Student: The target is a MobA/MobL domain-containing protein from Alphaproteobacteria, possibly a single domain of it, and the design is a 90-residue minibinder.

Target sequence: MHRPRTCAAGSSAAASAAYRSGSSLFDMLFGRDHDFSNKAGVVHSEVLLPDGAPEQWREREQLWNDVEAAEIRKDAQLAREVEFVILREMPEADGIALARDFVQREFVDVGMVADLNVHWDIGADGLAKPHAHVMLIRD

Starting binder sequence: MSDMFFRIKLNKGGGDYKLMLRFTPEGILYIAAEPVLLDDVKEILEDLGVDFEIIGEIFDSDDGLEYVLLKAEKVTDETFREVLKAIVSL

Structure prediction before any mutation:
């Protein structure tokens, strides 16, 4: 059984991108800012572009507002979200490099735009819970 | 080497779809997929030559969704990566 998406009342690519990156982005579709700039734990935040993608998409606000506009024009949803765990025993810099290399090789090299955000949150048990969250654009 | 876990959310046709992958060092791939994705996942596995079985169904009380559980054995790292890429391209 398919559950319909609510009519975007609580759903927005720009809102998700702002939250995952710990930044503030203006959402042109909803006419408001999504401000998560005080979010802790984001240790790497980068938009990775395949060859031939518009360079202005390195600006996350531009990217996700363009994606939202394109989804309306095409009556389609282009964004995908992937989350994967990074081993906490790995040094932070190595974990970031591993995540970035994985995303580049598996997604960006095959033509997808990727908004990569690596989180190194400390859980209630005092242990790091590192993970990567990737927002992808279907090519 | 420990298990690899992926959580994937696909936003397609006005609806959200979820699935999860667990890949073990022993080469076992588990996929938990919403039923609406089952035919797509089966096609991906068949196209990549991956033998699989449906091992059950679960209901996750935290998200209120049902999932079909698939299991495949003898999956290489390379084949797992190909499955992952095909799934995110749905």

Where do they meet?

Tutor: The site includes the target's strand around E81 and E83, its helix bearing F102, E106 and F107, and nearby loops. The binder's first strand runs alongside the target strand, and its second helix faces the target helix. All structures and outcomes here are computed, not measured, with each substitution's effect inferred from structure predictions. Each trial alters the best binder so far, called the reference.

Student: The first trial is D16→N + L65→A + S89→A + L90→K. On the target, D16 grazes R3 and Q77, L65 rests against R3, S89 brushes R138, and L90's backbone hydrogen-bonds to R80. What happens?

Tutor: The variant is predicted to bind worse. N16 hydrogen-bonds to target Q77 and the backbones of A89 and K90 bond to target R138, but A65 leaves target R3, and binder L10 loses target R80. Lost packing may outweigh the new bonds, though no substitution can be singled out.

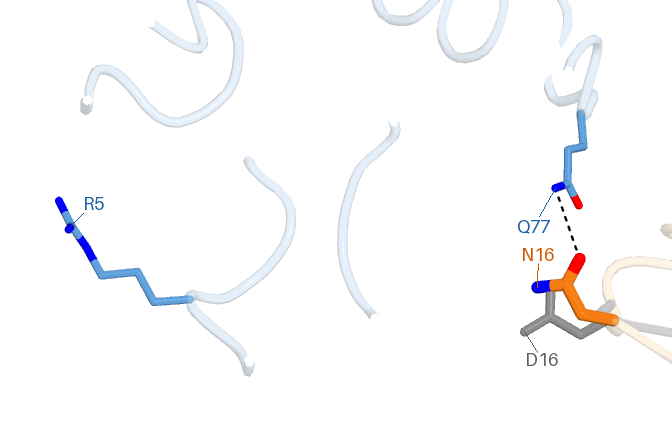
D16→N near target R5 and Q77, with the old side chain gray, the new one orange and target residues blue. Each close-up shows one of several predicted models, with close polar atoms joined by dashes; some don't hold up in repeat predictions, and the text doesn't count them.

Student: What about G15→E? This second-strand glycine only skims target R5 and Q77.

Tutor: Predicted binding is about the same, so the reference stays. The glutamate merely brushes target R5, apparently too loosely for the opposite charges to help.

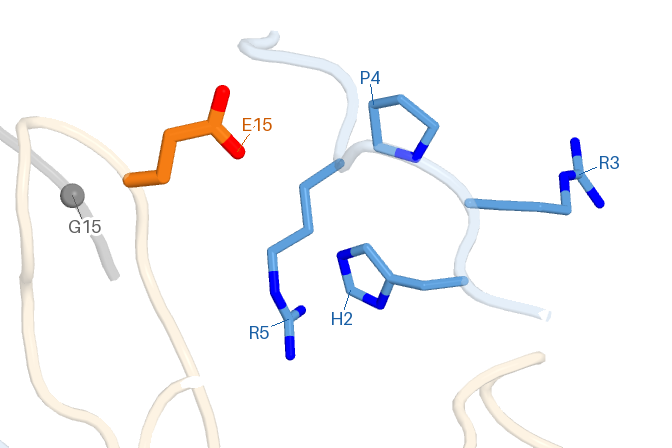
G15→E beside target H2, R3, P4 and R5.

Student: In the second helix, V88 nestles against target F107, M112 and L136. How does V88→I fare?

Tutor: It is expected to be a weaker binder. I88 keeps target F107 and L136 and reaches R80 and V82, but loses M112, while binder L84 comes off target F102. The extra carbon may disturb how the helix sits.

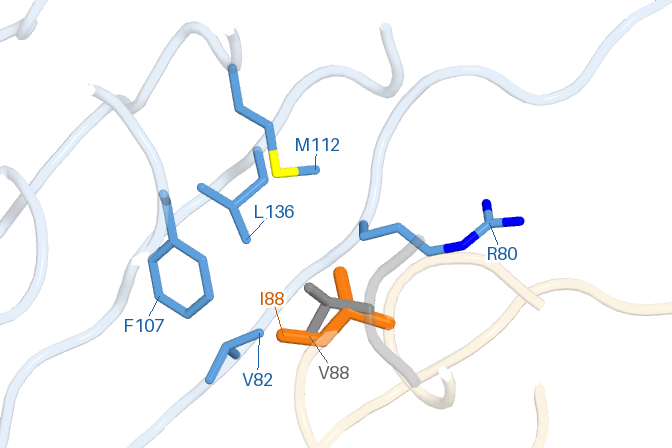
V88→I among target R80, V82, F107, M112 and L136.

Student: Next is K9→R + R81→Y + K85→R + S89→N. K9 pairs backbones with target E81, and S89 grazes target R138. R81 and K85 form salt bridges to target E106, with R81 also near the like-charged target R105.

Tutor: This combination is predicted to bind better and becomes the reference. R9 keeps the backbone pairing, though it lies near the positive target R20. Y81 leans on target F102 and E106. R85 bridges to target E106, bonds to its backbone and lies against F107, while N89 hydrogen-bonds to target R138 and D139. Relieved repulsion at 81 and added contacts could both help, but the credit belongs to the group.

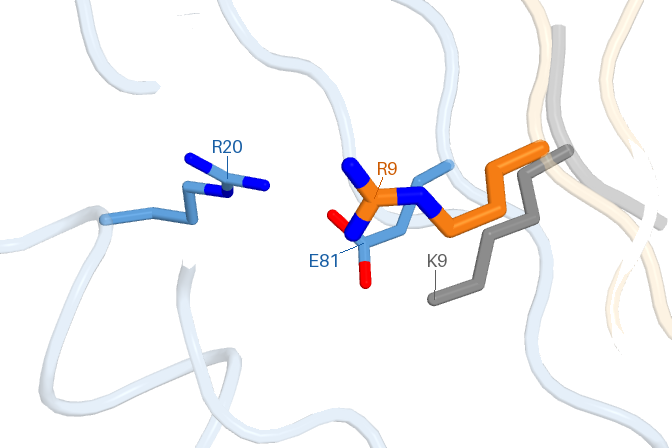
K9→R with target R20 and E81.

Student: Consider F5→Y + L10→A + L84→Q + L90→V. F5 pairs backbones with target V85 and rests on it, L10 and L90 contact target R80, and L84 touches target F107.

Tutor: Binding is predicted to be far worse, and the binder cannot be placed reliably. Shrinking L10 or putting polar glutamine against a phenylalanine might be costly, but the effects cannot be separated.

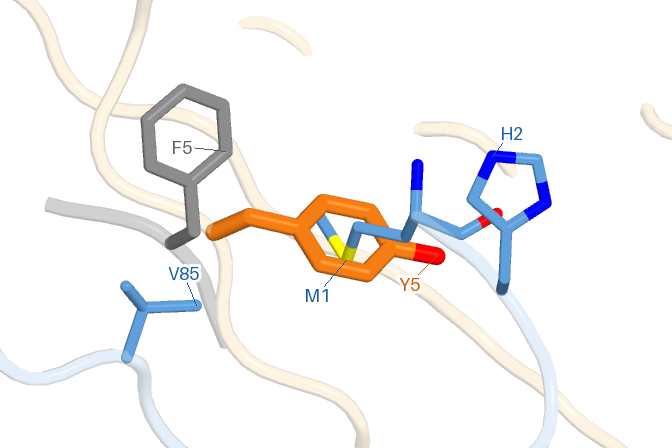
F5→Y, overlaid on the reference pose, with target M1, H2 and V85.

Student: I8, in the first strand, sits against target V82. What does I8→Y do?

Tutor: The result is expected to be a much weaker binder, with no dependable arrangement on the target. A large ring with a polar tip probably fits poorly where compact isoleucine meets valine.

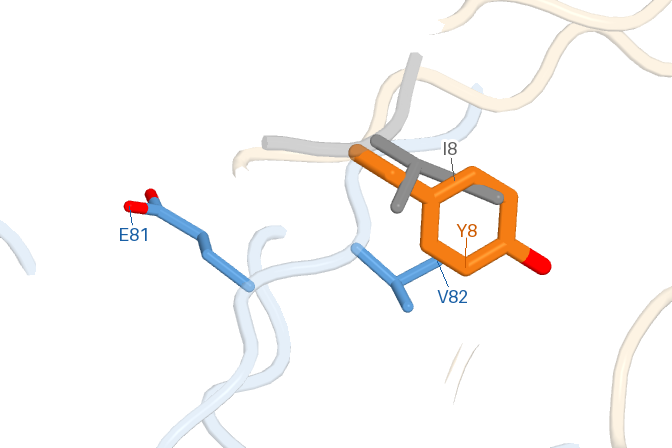
I8→Y next to target E81 and V82.

Student: And R85→A? The arginine has its salt bridge and hydrogen bond to target E106, and lies against F107.

Tutor: That is predicted to bind far worse. Alanine makes no lasting contact with the target, and binder V88 regaining target M112 does not compensate. This position appears to need a long, positive side chain.

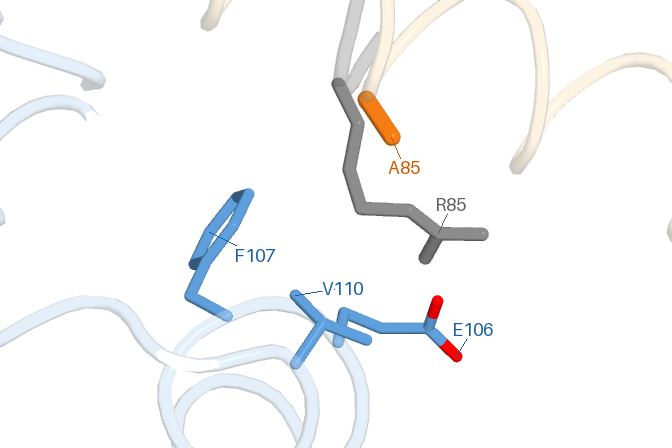
R85→A facing target E106, F107 and V110.

Student: L10 leans against target R80. What comes of L10→F?

Tutor: Little changes in predicted binding, and leucine is kept. Phenylalanine lies against the same arginine, suggesting that either hydrophobic side chain can do the job.

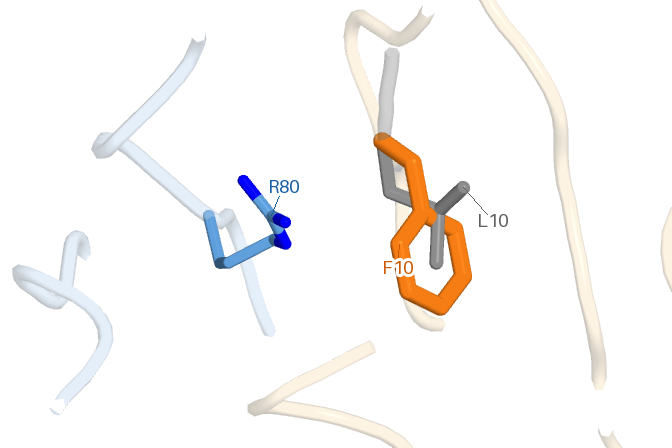
L10→F beside target R80.

Student: Now F5→M + F6→W + L10→W + L84→K. On the target, F5 touches V85, F6 meets F84 and F102, L10 meets R80, and L84 meets F107.

Tutor: A far weaker binder is expected, and its position is uncertain. The tryptophans may crowd the interface, or lysine may bring charge into a nonpolar patch; this trial cannot say which.

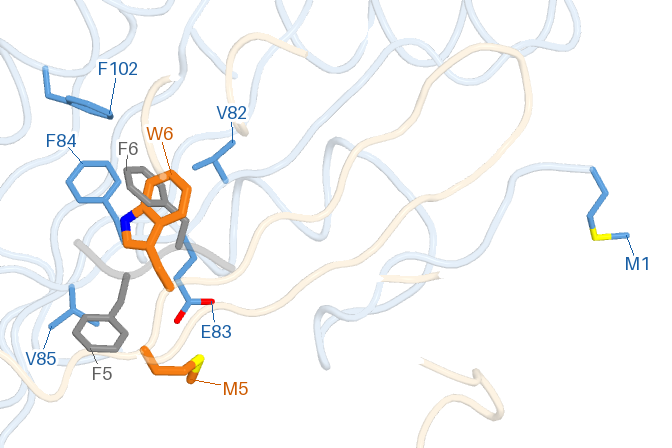
F6→W + F5→M with target V82, E83, F84, V85 and F102.

Student: R7 pairs backbones with target E83 and forms a salt bridge with it. How about R7→P?

Tutor: It is predicted to bind much worse, with no trustworthy pose. Proline lacks the backbone NH used in strand pairing and tends to distort strands, which likely breaks the sheet shared by the two proteins.

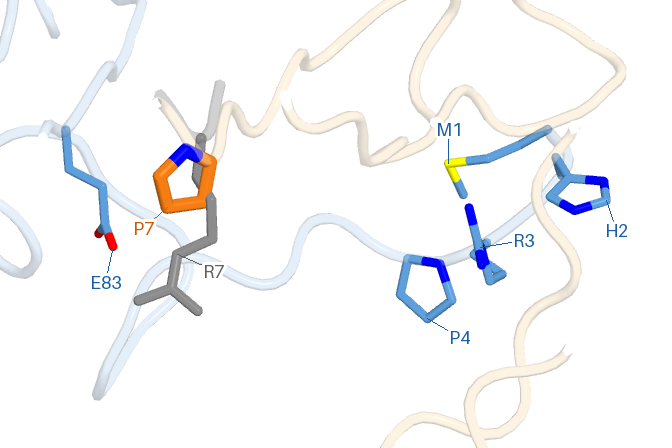
R7→P near target E83 and residues M1 to P4.

Student: What about G15→E on the present reference, where the glycine has no consistent contact with the target?

Tutor: Here it is predicted to bind better, and it is carried forward. E15 forms a salt bridge with target R5, binder R9 gains one with target E81, and binder D16's backbone bonds to target R3. Since the same substitution was neutral earlier, its value seems to depend on the surrounding sequence.

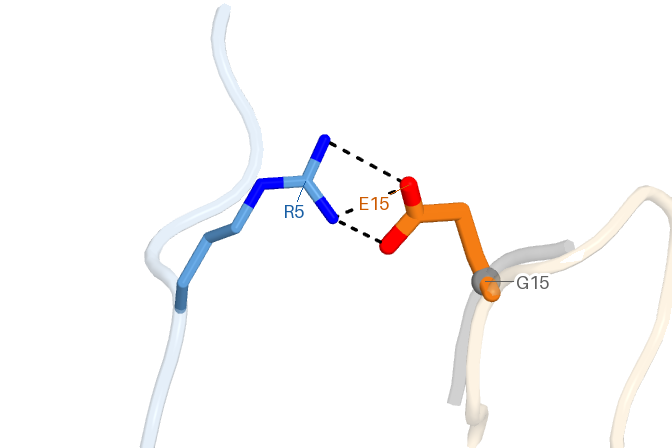
G15→E with target R5.

Student: N11 hydrogen-bonds to target Q77 and rests against it. What follows from N11→I?

Tutor: The variant is expected to be a weaker binder. Isoleucine hardly reaches target Q77, so the likely cost is giving up the hydrogen bond without gaining any packing in return.

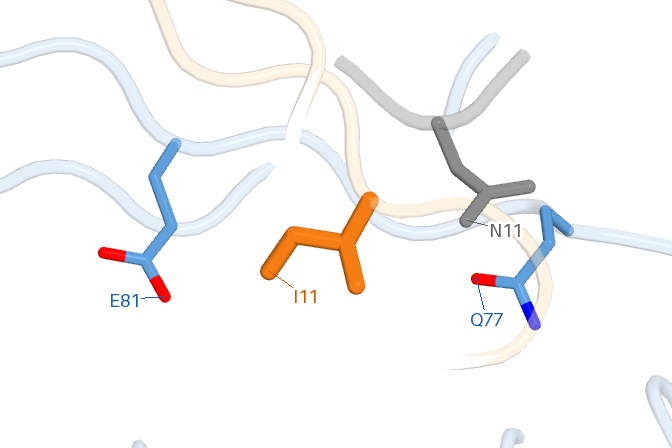
N11→I near target Q77 and E81.

Student: Suppose I8→Y is made with E15 in place. I8 still contacts target V82.

Tutor: Again, predicted binding is far worse. This time the tyrosine lies against target R80 and hydrogen-bonds to it, but leaves V82, and binder V88 loses its packing with that arginine. The new bond apparently cannot replace a snug hydrophobic fit.

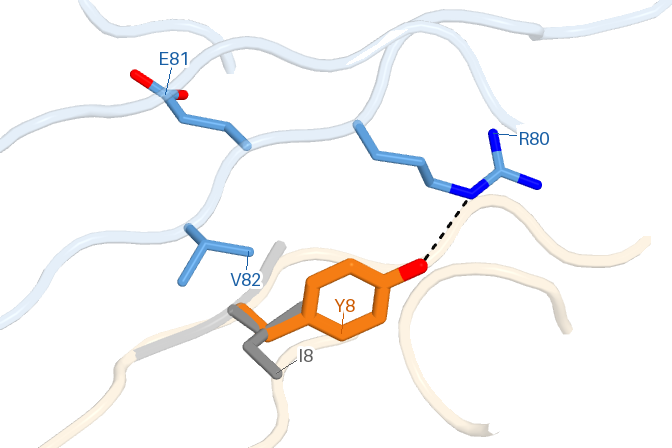
I8→Y with target R80, E81 and V82.

Student: In this reference, L10 only grazes target R80. What does L10→D give?

Tutor: It gives what is expected to be a much weaker binder. Aspartate forms a salt bridge with target R80, but the binder shifts. N11 loses its packing with target Q77, and D16 and R85 lose hydrogen bonds to target R3 and E106. As leucine and phenylalanine both work, this position probably needs hydrophobic bulk more than a complementary charge.

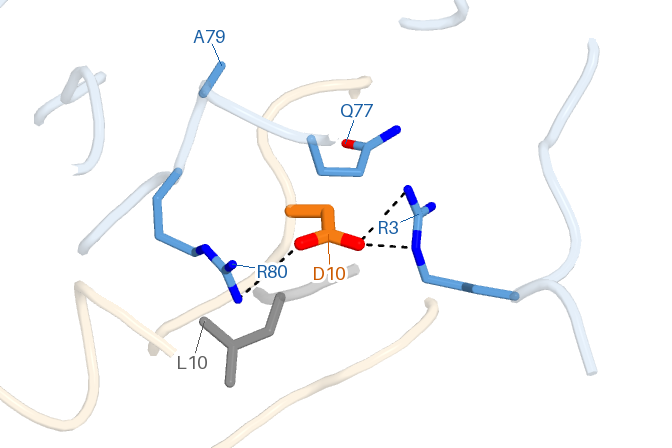
L10→D among target R3, Q77, A79 and R80.

Student: Take L84→M + V88→F + N89→R + L90→W. On the target, L84 touches F107, V88 touches R80 and L136, N89 bonds to R138 and D139, and L90's backbone bonds to R80.

Tutor: Together they are predicted to bind far worse, and no reliable pose emerges. The end of the helix may lack room for so much bulk. That would fit the earlier V88→I result, though F88 is not tested alone.

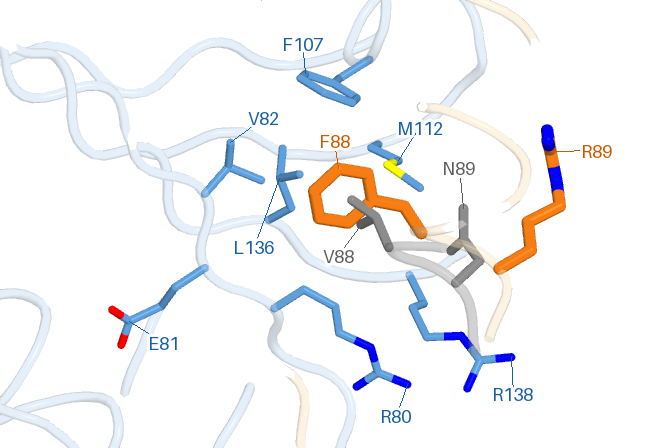
V88→F + N89→R with target R80, V82, F107, M112, L136 and R138.

Student: What about R7→K? The arginine meets target E83 through both backbone and side chain.

Tutor: It is expected to bind about as well, so arginine stays. Lysine keeps the backbone pairing but not the side-chain packing. Set beside the proline result, this suggests that the backbone matters most here.

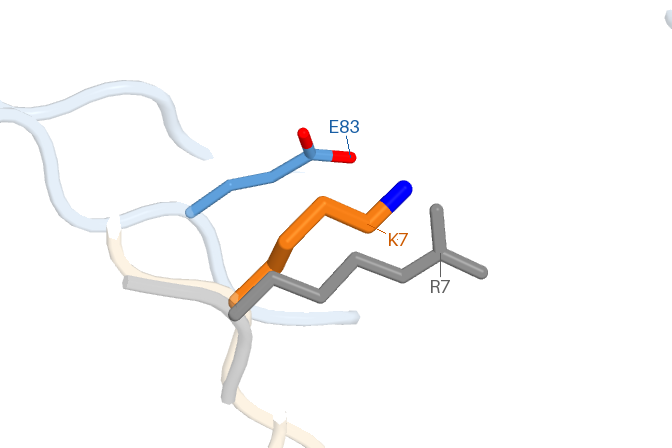
R7→K beside target E83.

Student: And N11→P, replacing the asparagine that bonds to and touches target Q77?

Tutor: Proline is predicted to bind better, making this the new reference. Its ring fits against target Q77 and R80, and binder V88 and N89 both gain contact with target M112. Like isoleucine, it gives up the hydrogen bond, but it supplies packing instead and may stiffen the end of the strand.

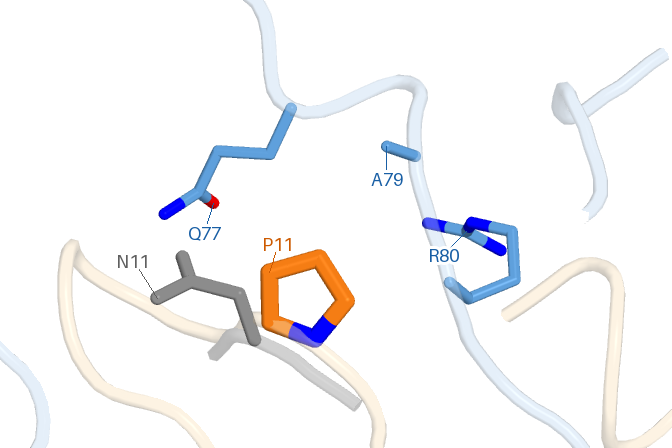
N11→P with target Q77, A79 and R80.

Student: D77, in the binder's second helix, makes no persistent contact with the target. What does D77→E do?

Tutor: Predicted binding is essentially unchanged, and aspartate stays. Glutamate keeps the charge and does not reach the target either, which probably explains the lack of effect.

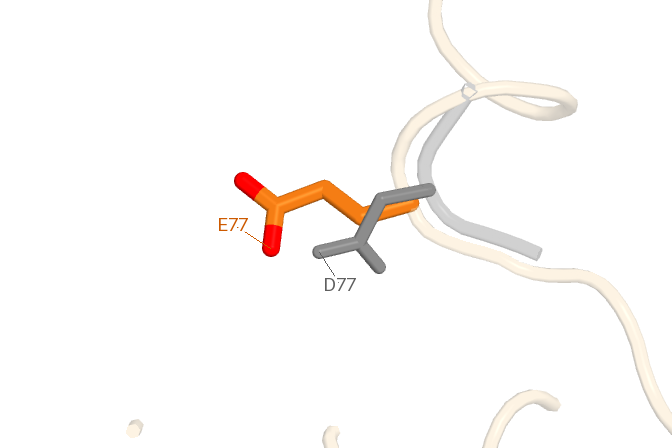
D77→E, with no target residue close enough to be drawn.

Student: Which design is best overall?

Tutor: The one carrying K9→R + N11→P + G15→E + R81→Y + K85→R + S89→N. It is predicted to bind far better than the starting design, and its interface is modelled with confidence.

Final binder sequence: MSDMFFRIRLPKGGEDYKLMLRFTPEGILYIAAEPVLLDDVKEILEDLGVDFEIIGEIFDSDDGLEYVLLKAEKVTDETFYEVLRAIVNL

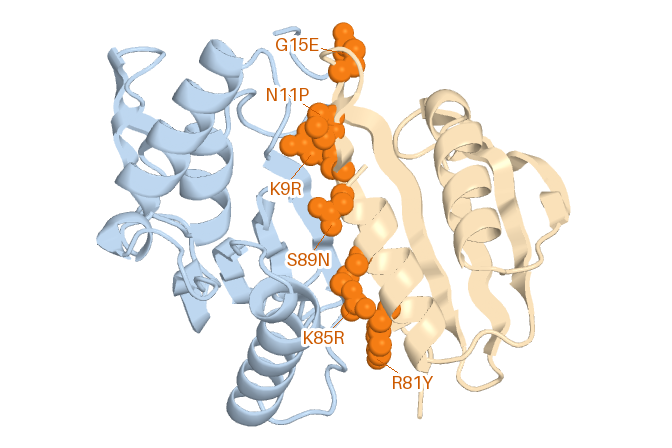
The final complex, with the target pale blue, the binder pale orange and side chains that differ from the start as orange spheres.

Student: So what does this target want from a binder?

Tutor: The predictions favor a strand whose backbone at positions 5, 7 and 9 pairs with target V85, E83 and E81. Between these, F6 meets target F84 and F102, compact I8 meets V82, and leucine or phenylalanine at 10 covers R80. Proline suits position 11, against target Q77 and R80. Glutamate at 15 can help, although its salt bridge to target R5 does not persist in the final model.

On the helix, they favor a long, positive side chain at 85 for target E106, with L84 against target F107 and a small valine at 88 among V82, F107, M112 and L136. Y81 against target F102 and N89 bonding to R138 and D139 belong to the favored design, though neither is tested alone.

They disfavor proline at 7, tyrosine at 8, aspartate at 10, isoleucine at 11 or 88, and alanine at 85. On this surface, a new hydrogen bond or salt bridge is not predicted to pay off when it unsettles the packing around it.